Mutational analysis of a nanobody against a Streptomyces catechol 2,3-dioxygenase-like enzyme

The target, a Streptomyces enzyme of the catechol 2,3-dioxygenase-like lactoylglutathione lyase family, has the sequence: MYGRHHIRIARPSGDLAAAERFWVDGLGMDVLHRTPAPPPDGPGEPPAAGDGGNALLMAGWPDAGWHLEFAHDPRDPVAPVPTEEDLLVIYLDGPVPADLVGRLEECGGTRVTARNPYWETWGVTVEDPDGYRLVLSTRGWPGGGARAGTDTGSGTDTGSGSGTG

The starting binder is a 122-residue nanobody: QVQLQESGGGSVQPGGSLTLSCAASGYTIKDYNVGWFRQAPGKENEGVAAIRADGGRTTYADSVKGRFTISRDNAKDTVYLRMNSLKPEDTAIYYCASRRVDTDTGTVDEYWGQGTQVTVSS

This is the structural model for those sequences.
Amino acid sequence: MYGRHHIRIARPSGDLAAAERFWVDGLGMDVLHRTPAPPPDGPGEPPAAGDGGNALLMAGWPDAGWHLEFAHDPRDPVAPVPTEEDLLVIYLDGPVPADLVGRLEECGGTRVTARNPYWETWGVTVEDPDGYRLVLSTRGWPGGGARAGTDTGSGTDTGSGSGTG
Amino acid sequence: QVQLQESGGGSVQPGGSLTLSCAASGYTIKDYNVGWFRQAPGKENEGVAAIRADGGRTTYADSVKGRFTISRDNAKDTVYLRMNSLKPEDTAIYYCASRRVDTDTGTVDEYWGQGTQVTVSS
């Protein structure tokens, strides 16, 4: 199944250093890869960036099946234009850590009100410096691929939850 | 023990109004974000409105904006959904749900009501 393959979510960024502050210093992701910005054109060779000549930041967790890539080409920049419905959701299955939102804001994030009330009920939404929205959801993913470790309920993968008292 | 209970559902004709209540017992609602959700037959559960504890900000789904109003009365531990100009598309089971704000310390779980039916038909 394609869902078992590693996933890269690539996005333009206006400022890779700012993105790194938010996702790495703020959220606690690791830097998985960096490619430096190409130097200005001149008589020498254009920069030999590994991924098409762009400056890149890849951030994530080494054991996750996915990561983020932020790209910036200073010679031909692509402006980030996410909508308020372009969300990266992390299902914490628990409380948002008490200092996390404050740390994200110190690292260049802006707490915002989600457009969909679902996300306001079950979490907090923070924009990164490029306007990309991170949702820290207090819900778990009950139908998700939590197959590693203690997978005991494989037959009931549903995306909707109901409360228990 | 902690419970949420919806009330105020019923049948109305298109253009009618209803007010739903979500009453909390066994805890103080003032520290909780509260959301109203609905599920129509054969559809997924959707968020309708939310009111946050921190700052009292309200959020509405586009489909209900301007017609529905969420409010809270912390003295009565109750959240309300006033629904005006009801349409057949608003027919659903409506649920309220809550969890503590982003300062959760892991001591408060997610709470759901049992649901109340709203039917809008001629």
């Amino acid at each position: 199944m394609y869902g078992r393959h590693h996933i890269r979510i690539a996005r333009p960024s206006g400022d890779l250093a700012a993105a790194e502050r938010f996702w790495v210093d703020g959220l606690g992701m690791d830097v998985l890869h960096r490619t430096p910005a190409p130097p200005p054109d001149g008589p020498g060779e254009p920069p030999a960036a590994g991924d098409g000549g762009n400056a890149l930041l890849m951030a994530g967790w080494p054991d996750a099946g996915w990561h983020l890539e932020f790209a910036h080409d200073p010679r031909d920049p692509v402006a980030p234009v996410p909508t308020e419905e372009d969300l990266l959701v992390i299902y914490l299955d628990g409380p948002v850590p008490a200092d996390l939102v404050g740390r994200l804001e110190e690292c260049g994030g802006t707490r915002v009100t989600a457009r969909n009330p679902y996300w306001e009920t079950w979490g907090v939404t923070v924009e990164d410096p490029d306007g990309y929205r991170l949702v820290l959801s207090t819900r778990g993913w009950p139908g998700g691929g939590a197959r590693a470790g203690t997978d005991t309920g494989s037959g009931t993968d549903t995306g909707s939850g109901s409360g228990t008292g | 023990q902690v419970q949420l209970q919806e009330s105020g559902g019923g049948s109305v004709q298109p253009g009618g109004s209803l007010t739903l209540s979500c009453a909390a017992s066994g805890y103080t609602i003032k520290d909780y974000n509260v959301g109203w959700f609905r599920q129509a037959p054969g559809k997924e559960n959707e968020g309708v409105a939310a009111i946050r504890a921190d700052g009292g900000r309200t959020t509405y789904a586009d489909s209900v904006k301007g017609r529905f109003t969420i409010s809270r009365d912390n003295a009565k531990d109750t959240v309300y959904l006033r629904m005006n100009s009801l349409k057949p598309e608003d027919t659903a089971i409506y649920y309220c749900a809550s969890r503590r704000v982003d300062t959760d310390t892991g001591t408060v779980d997610e709470y759901w009501g049992q649901g109340t039916q709203v039917t809008v038909s001629s």

Numbering is sequential along each chain and follows no antibody scheme. All structures and binding outcomes here are predictions, with no affinity measurements behind them.

The site centres on a short target helix bearing P117, Y118, E120 and T121, followed by W122 and a strand at G123 and V124. Surrounding target loops supply G94, P95, T113, T138 and the basic R111, R115 and R139. The nanobody meets this surface with its three complementarity-determining regions (CDRs) and part of its framework. Each step mutates the template, the best design so far, and is judged against it.

1. T59Y enlarges a CDR2 threonine that rests against target T113, P117 and E120. The mutation is predicted to impair binding, and the template is kept. The variant cannot be placed reliably on the target, perhaps because an aromatic ring needs more room than this spot beside the helix offers.

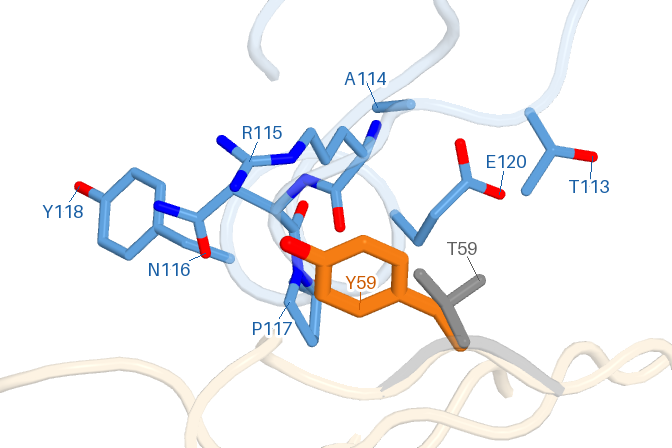
T59Y overlaid on the template pose near target T113, P117 and E120, with the old side chain gray, the new one orange and target residues blue. Dashes in these pictures mark polar contacts in a single prediction; a bond that most other predictions lack is treated as absent in the text.

2. R99Q replaces a CDR3 arginine that packs against target W122 and T138 and hydrogen-bonds to T138. The result is a large predicted gain, and the variant becomes the template. Glutamine preserves these contacts, while the binder shifts and its V108 settles against target G94 and P95. A shorter, neutral side chain may let CDR3 seat better and spare it a positive charge near target R139.

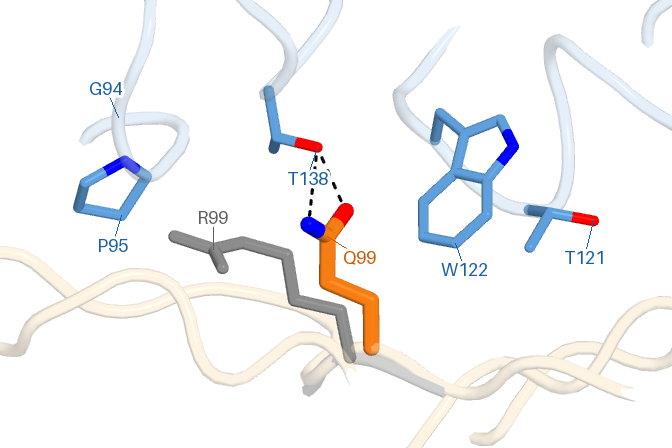
R99Q with target P95, W122 and T138.

3. D109T removes a negative charge from a CDR3 position that has no persistent contact with the target. It is predicted to destabilize the complex and is set aside. Threonine makes no lasting contact either, but the pose moves: binder V101 reaches target P95, while binder N33 in CDR1 loses its hydrogen bond to the backbone of target E120. The cost is probably indirect.

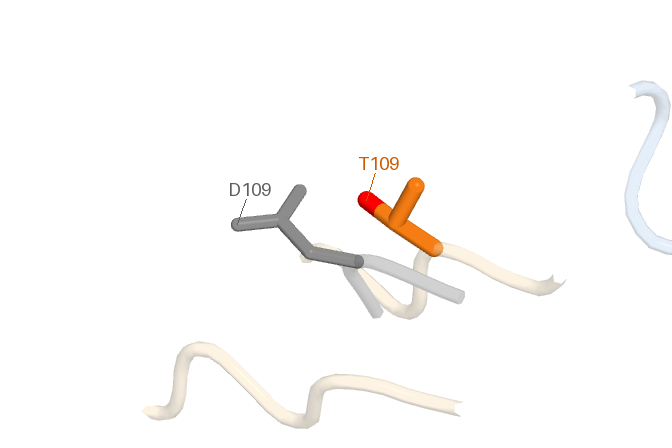
D109T, with no target residue near enough to draw.

4. T103L/E110R changes two CDR3 residues. T103 lies against target P95, and E110 packs on target W122 and forms a salt bridge with R139. Together the mutations give a large predicted loss and are discarded. No dependable pose emerges. Setting an arginine opposite target R139 would turn attraction into repulsion, although the leucine may share the blame.

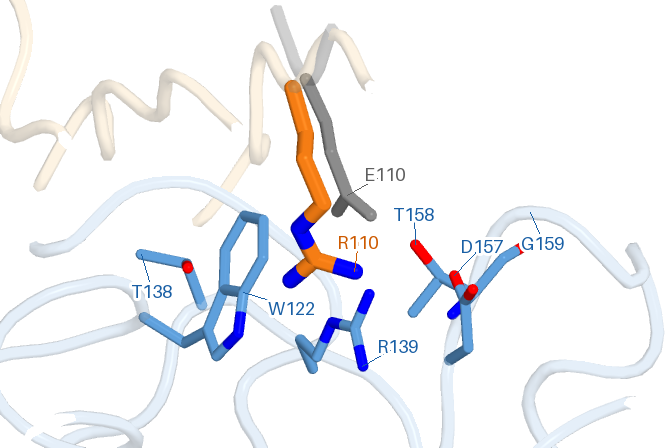
E110R overlaid on the template pose near target W122, T138 and R139.

5. D54H exchanges the CDR2 aspartate that forms a salt bridge with target R111. Binding is predicted to be impaired, so aspartate stays. In the shifted pose, histidine finds no stable partner on the target. Being mostly uncharged at neutral pH, it is presumably a poor substitute for a carboxylate facing arginine.

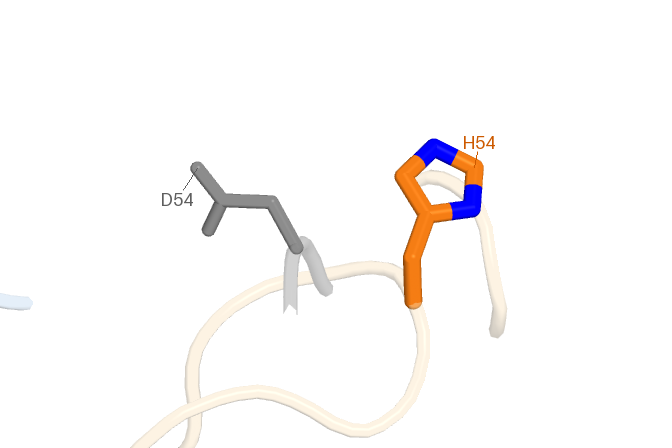
D54H with the old binder overlaid on the new pose and no target residue near enough to draw.

6. V108F puts an aromatic ring in place of the CDR3 valine lying on target G94 and P95. Predicted binding is essentially unchanged, and the template stands. Phenylalanine keeps those contacts and extends to target T138. As the pose adjusts, binder V101 also meets T138 and forms a backbone hydrogen bond with target V96. The site evidently has room for the ring, but added contacts need not add stability.

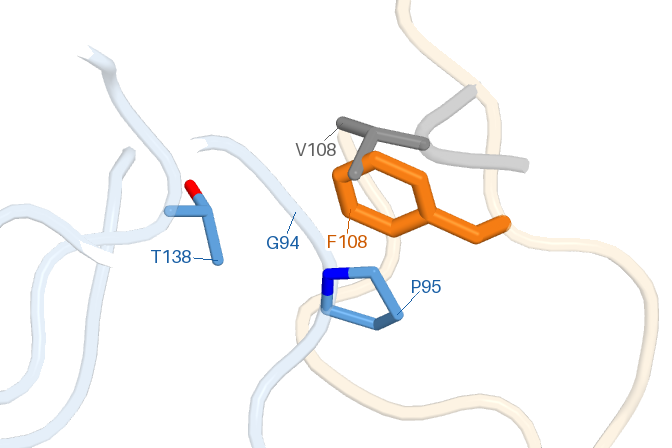
V108F with target G94, P95 and T138.

7. Q99Y alters the CDR3 glutamine that packs against target W122 and T138 and hydrogen-bonds to the latter. It is predicted to destabilize the complex severely and is dropped. The binding geometry becomes uncertain. Tyrosine is neutral and can hydrogen-bond, so its bulk and rigidity are the likelier problem: removing the original charge is apparently not enough.

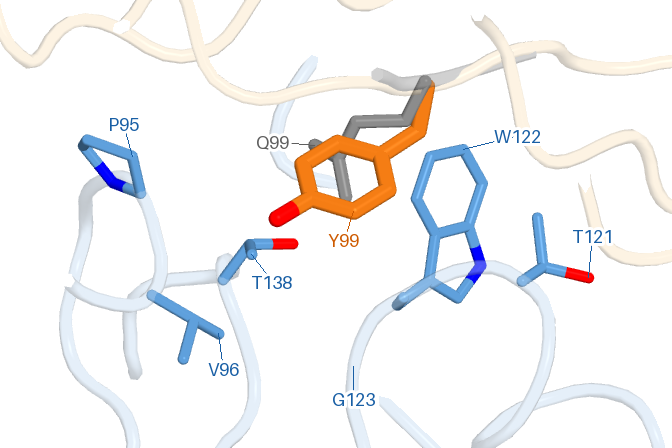
Q99Y overlaid on the template pose near target P95, W122 and T138.

8. R52T shortens a CDR2 arginine that forms a salt bridge with target E120 and hydrogen-bonds to the backbone of E120 and G123, while lying close to the like-charged target R111. The predicted effect is about neutral, and arginine is retained. Threonine only grazes R111 and E120, but the binder moves and its T59 gains a hydrogen bond to the backbone of target R115. That bond and relief from repulsion may offset the lost interactions.

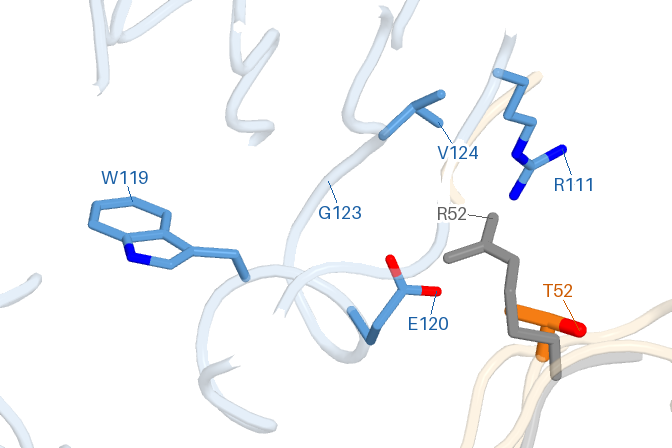
R52T with target R111, E120 and G123.

9. A50S/R100Y combines a change in CDR2, where A50 rests on target P117, with one in CDR3, where R100 has no regular target contact. The pair is predicted to improve binding and joins R99Q in the template. With a shift in pose, S50 keeps the P117 contact and adds a hydrogen bond to target T121, whereas Y100 remains unengaged. The new hydroxyl offers a plausible explanation, but neither mutation is tested alone, and Y100 could act through loop shape or charge.

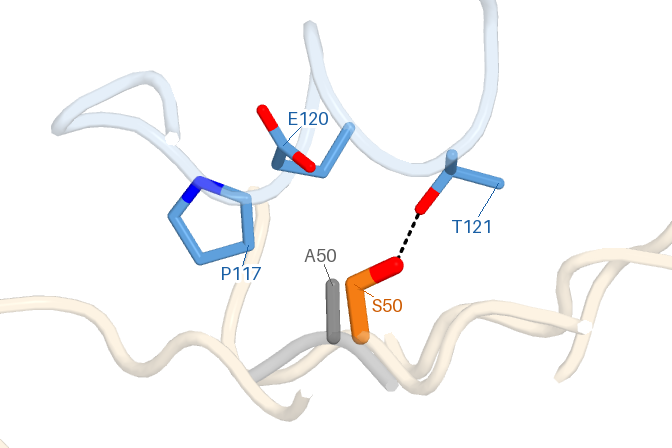
A50S with target P117, E120 and T121.

10. E110W substitutes tryptophan for the CDR3 glutamate that contacts target W122 and pairs with R139. A large predicted loss follows, leaving the template as it is. The modelled complex has no well-defined arrangement. Both replacements tried here remove the carboxylate and add bulk, and this single mutation suggests that aromatic surface cannot stand in for the salt bridge.

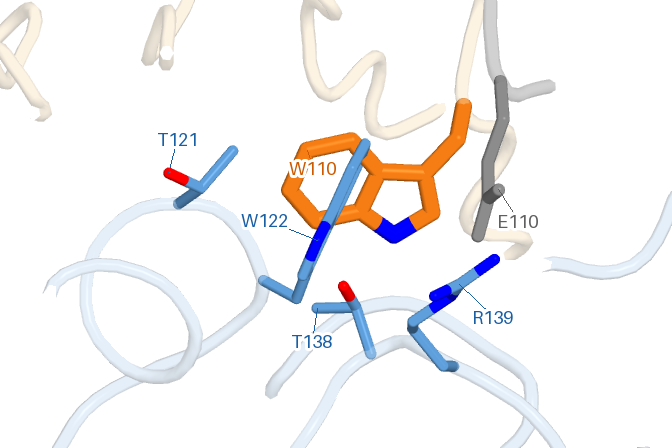
E110W overlaid on the template pose near target W122, T138 and R139.

11. T59I makes the CDR2 residue that touches target T113, P117 and E120 more hydrophobic. It neither improves nor impairs predicted binding appreciably and is not adopted. Isoleucine meets the same residues despite a shift in pose. Read with T59Y, this suggests that a compact, β-branched shape matters more here than a hydroxyl.

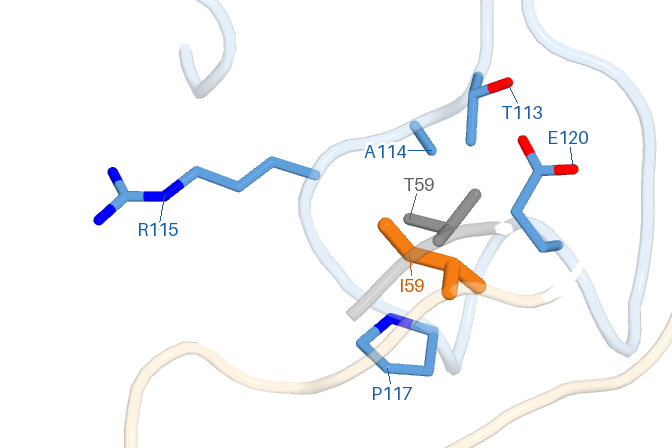
T59I with target T113, P117 and E120.

12. D109T is applied to the template now carrying A50S/R99Q/R100Y, in which this CDR3 aspartate still lacks a persistent target contact. The mutation is predicted to stabilize the complex and is carried forward. The pose shifts and threonine brushes target G155, which is too little to explain the gain. Since the same mutation is unfavorable in step 3, its effect appears to depend on the A50S/R100Y background.

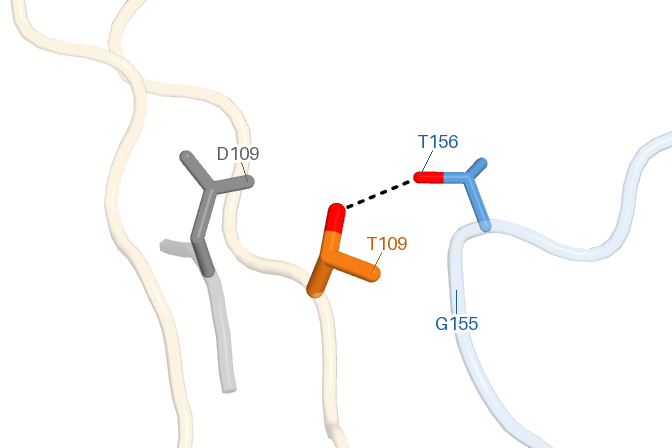
D109T with target G155 and T156.

13. Q99R restores the original CDR3 arginine in place of the glutamine that hydrogen-bonds to target T138. This is predicted to impair binding greatly, and glutamine remains. In the altered pose, arginine lies against T138 without the hydrogen bond. The result mirrors step 2 and supports the inference that a long, cationic side chain suits this position poorly.

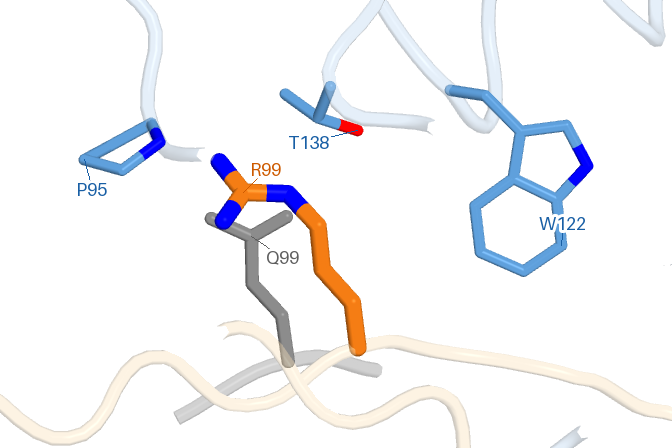
Q99R with target P95, W122 and T138.

14. S50R replaces the CDR2 serine, which in the current template packs on target P117 and hydrogen-bonds to both the side chain and backbone of T121. The predicted loss is large, and the variant is rejected. No credible binding mode is found. Alanine and serine both fit against the helix, so arginine probably overfills a tight space and brings a charge that is costly to bury.

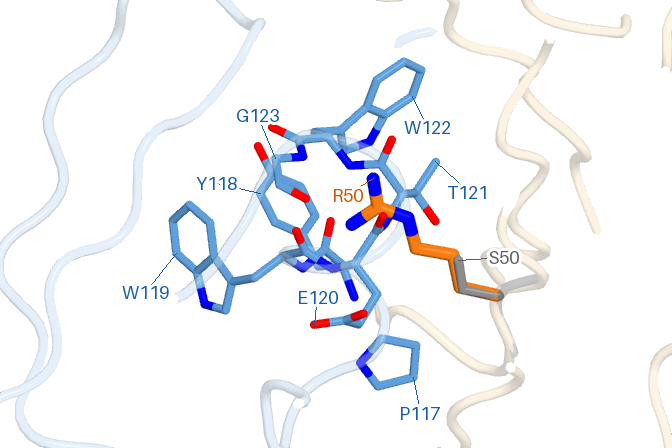
S50R overlaid on the template pose near target P117, E120 and T121.

15. D54T/V108R changes both the CDR2 aspartate paired with target R111 and the CDR3 valine resting on target G94 and P95. The combination is predicted to destabilize the complex strongly and is not retained. The binder's placement is unresolved. Losing the salt bridge is a likely cost, as with D54H, and arginine may suit the nonpolar proline surface less well than valine or phenylalanine, but the contributions cannot be separated.

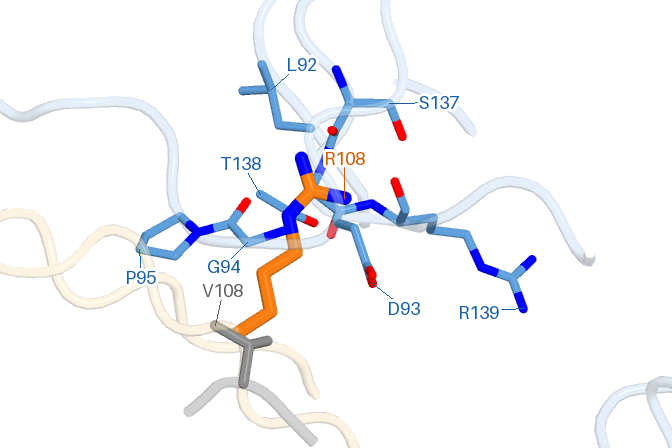
V108R overlaid on the template pose near target G94, P95 and R139.

16. S98N enlarges a CDR3 serine that makes only glancing contact with target W122. The outcome is a predicted loss, so serine is kept. Asparagine touches W122 just as lightly, but the pose changes and binder S50 loses its hydrogen bond to the backbone of target T121. Extra bulk at the base of CDR3 may thus disturb contacts made by another loop.

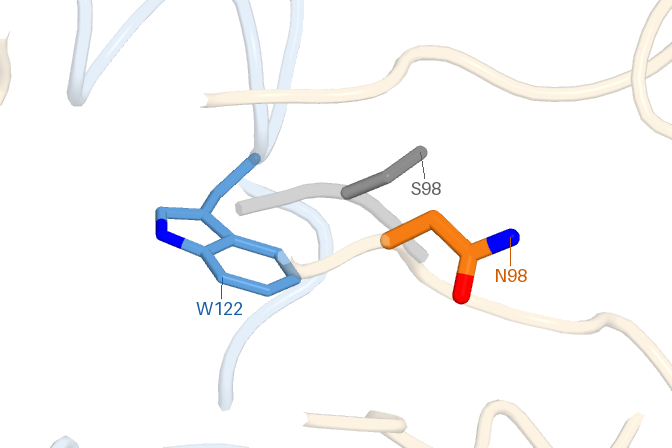
S98N with target W122.

The best design is the template from step 12, A50S/R99Q/R100Y/D109T. It shows a large predicted gain over the starting nanobody, and its interface is modelled with confidence.

Its sequence is: QVQLQESGGGSVQPGGSLTLSCAASGYTIKDYNVGWFRQAPGKENEGVASIRADGGRTTYADSVKGRFTISRDNAKDTVYLRMNSLKPEDTAIYYCASQYVDTDTGTVTEYWGQGTQVTVSS

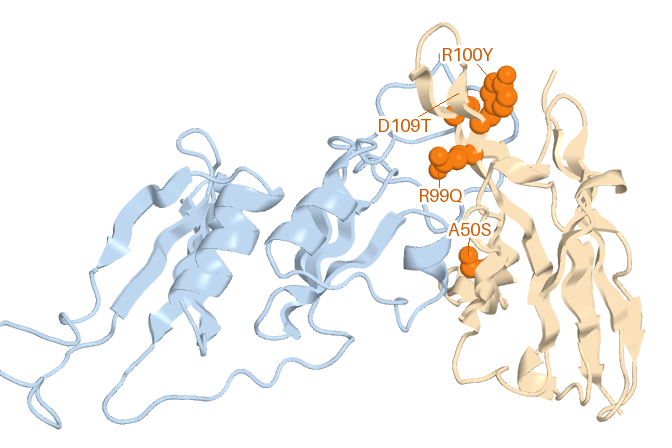
The final complex, with the target pale blue, the binder pale orange and the side chains that differ from the start as orange spheres.

The predictions favor a binder that fits closely around the target helix and W122. Binder F37 covers target Y118, T121 and W122, binder A97 and W112 also pack on W122, and binder N33 hydrogen-bonds to the helix backbone, though none of these positions is varied. Near target P117, the preference is for a small residue at binder position 50, with serine able to bond to target T121, and a compact threonine or isoleucine at 59. Position 99 does best with neutral glutamine reaching target T138, and 108 accepts valine or phenylalanine against target P95.

The target's arginines appear to call for acidic partners: binder D54 for R111, E110 for R139 and the untested D62 for R115. Binder R52, despite its many interactions, can give way to threonine at little predicted cost. The changes to avoid are arginine at binder position 50 or 99, tyrosine at 59 or 99, asparagine at 98, and removal of the acid at 54 or 110. Peripheral positions such as 109 can help or harm predicted binding depending on the background, and are best judged afresh when the template changes.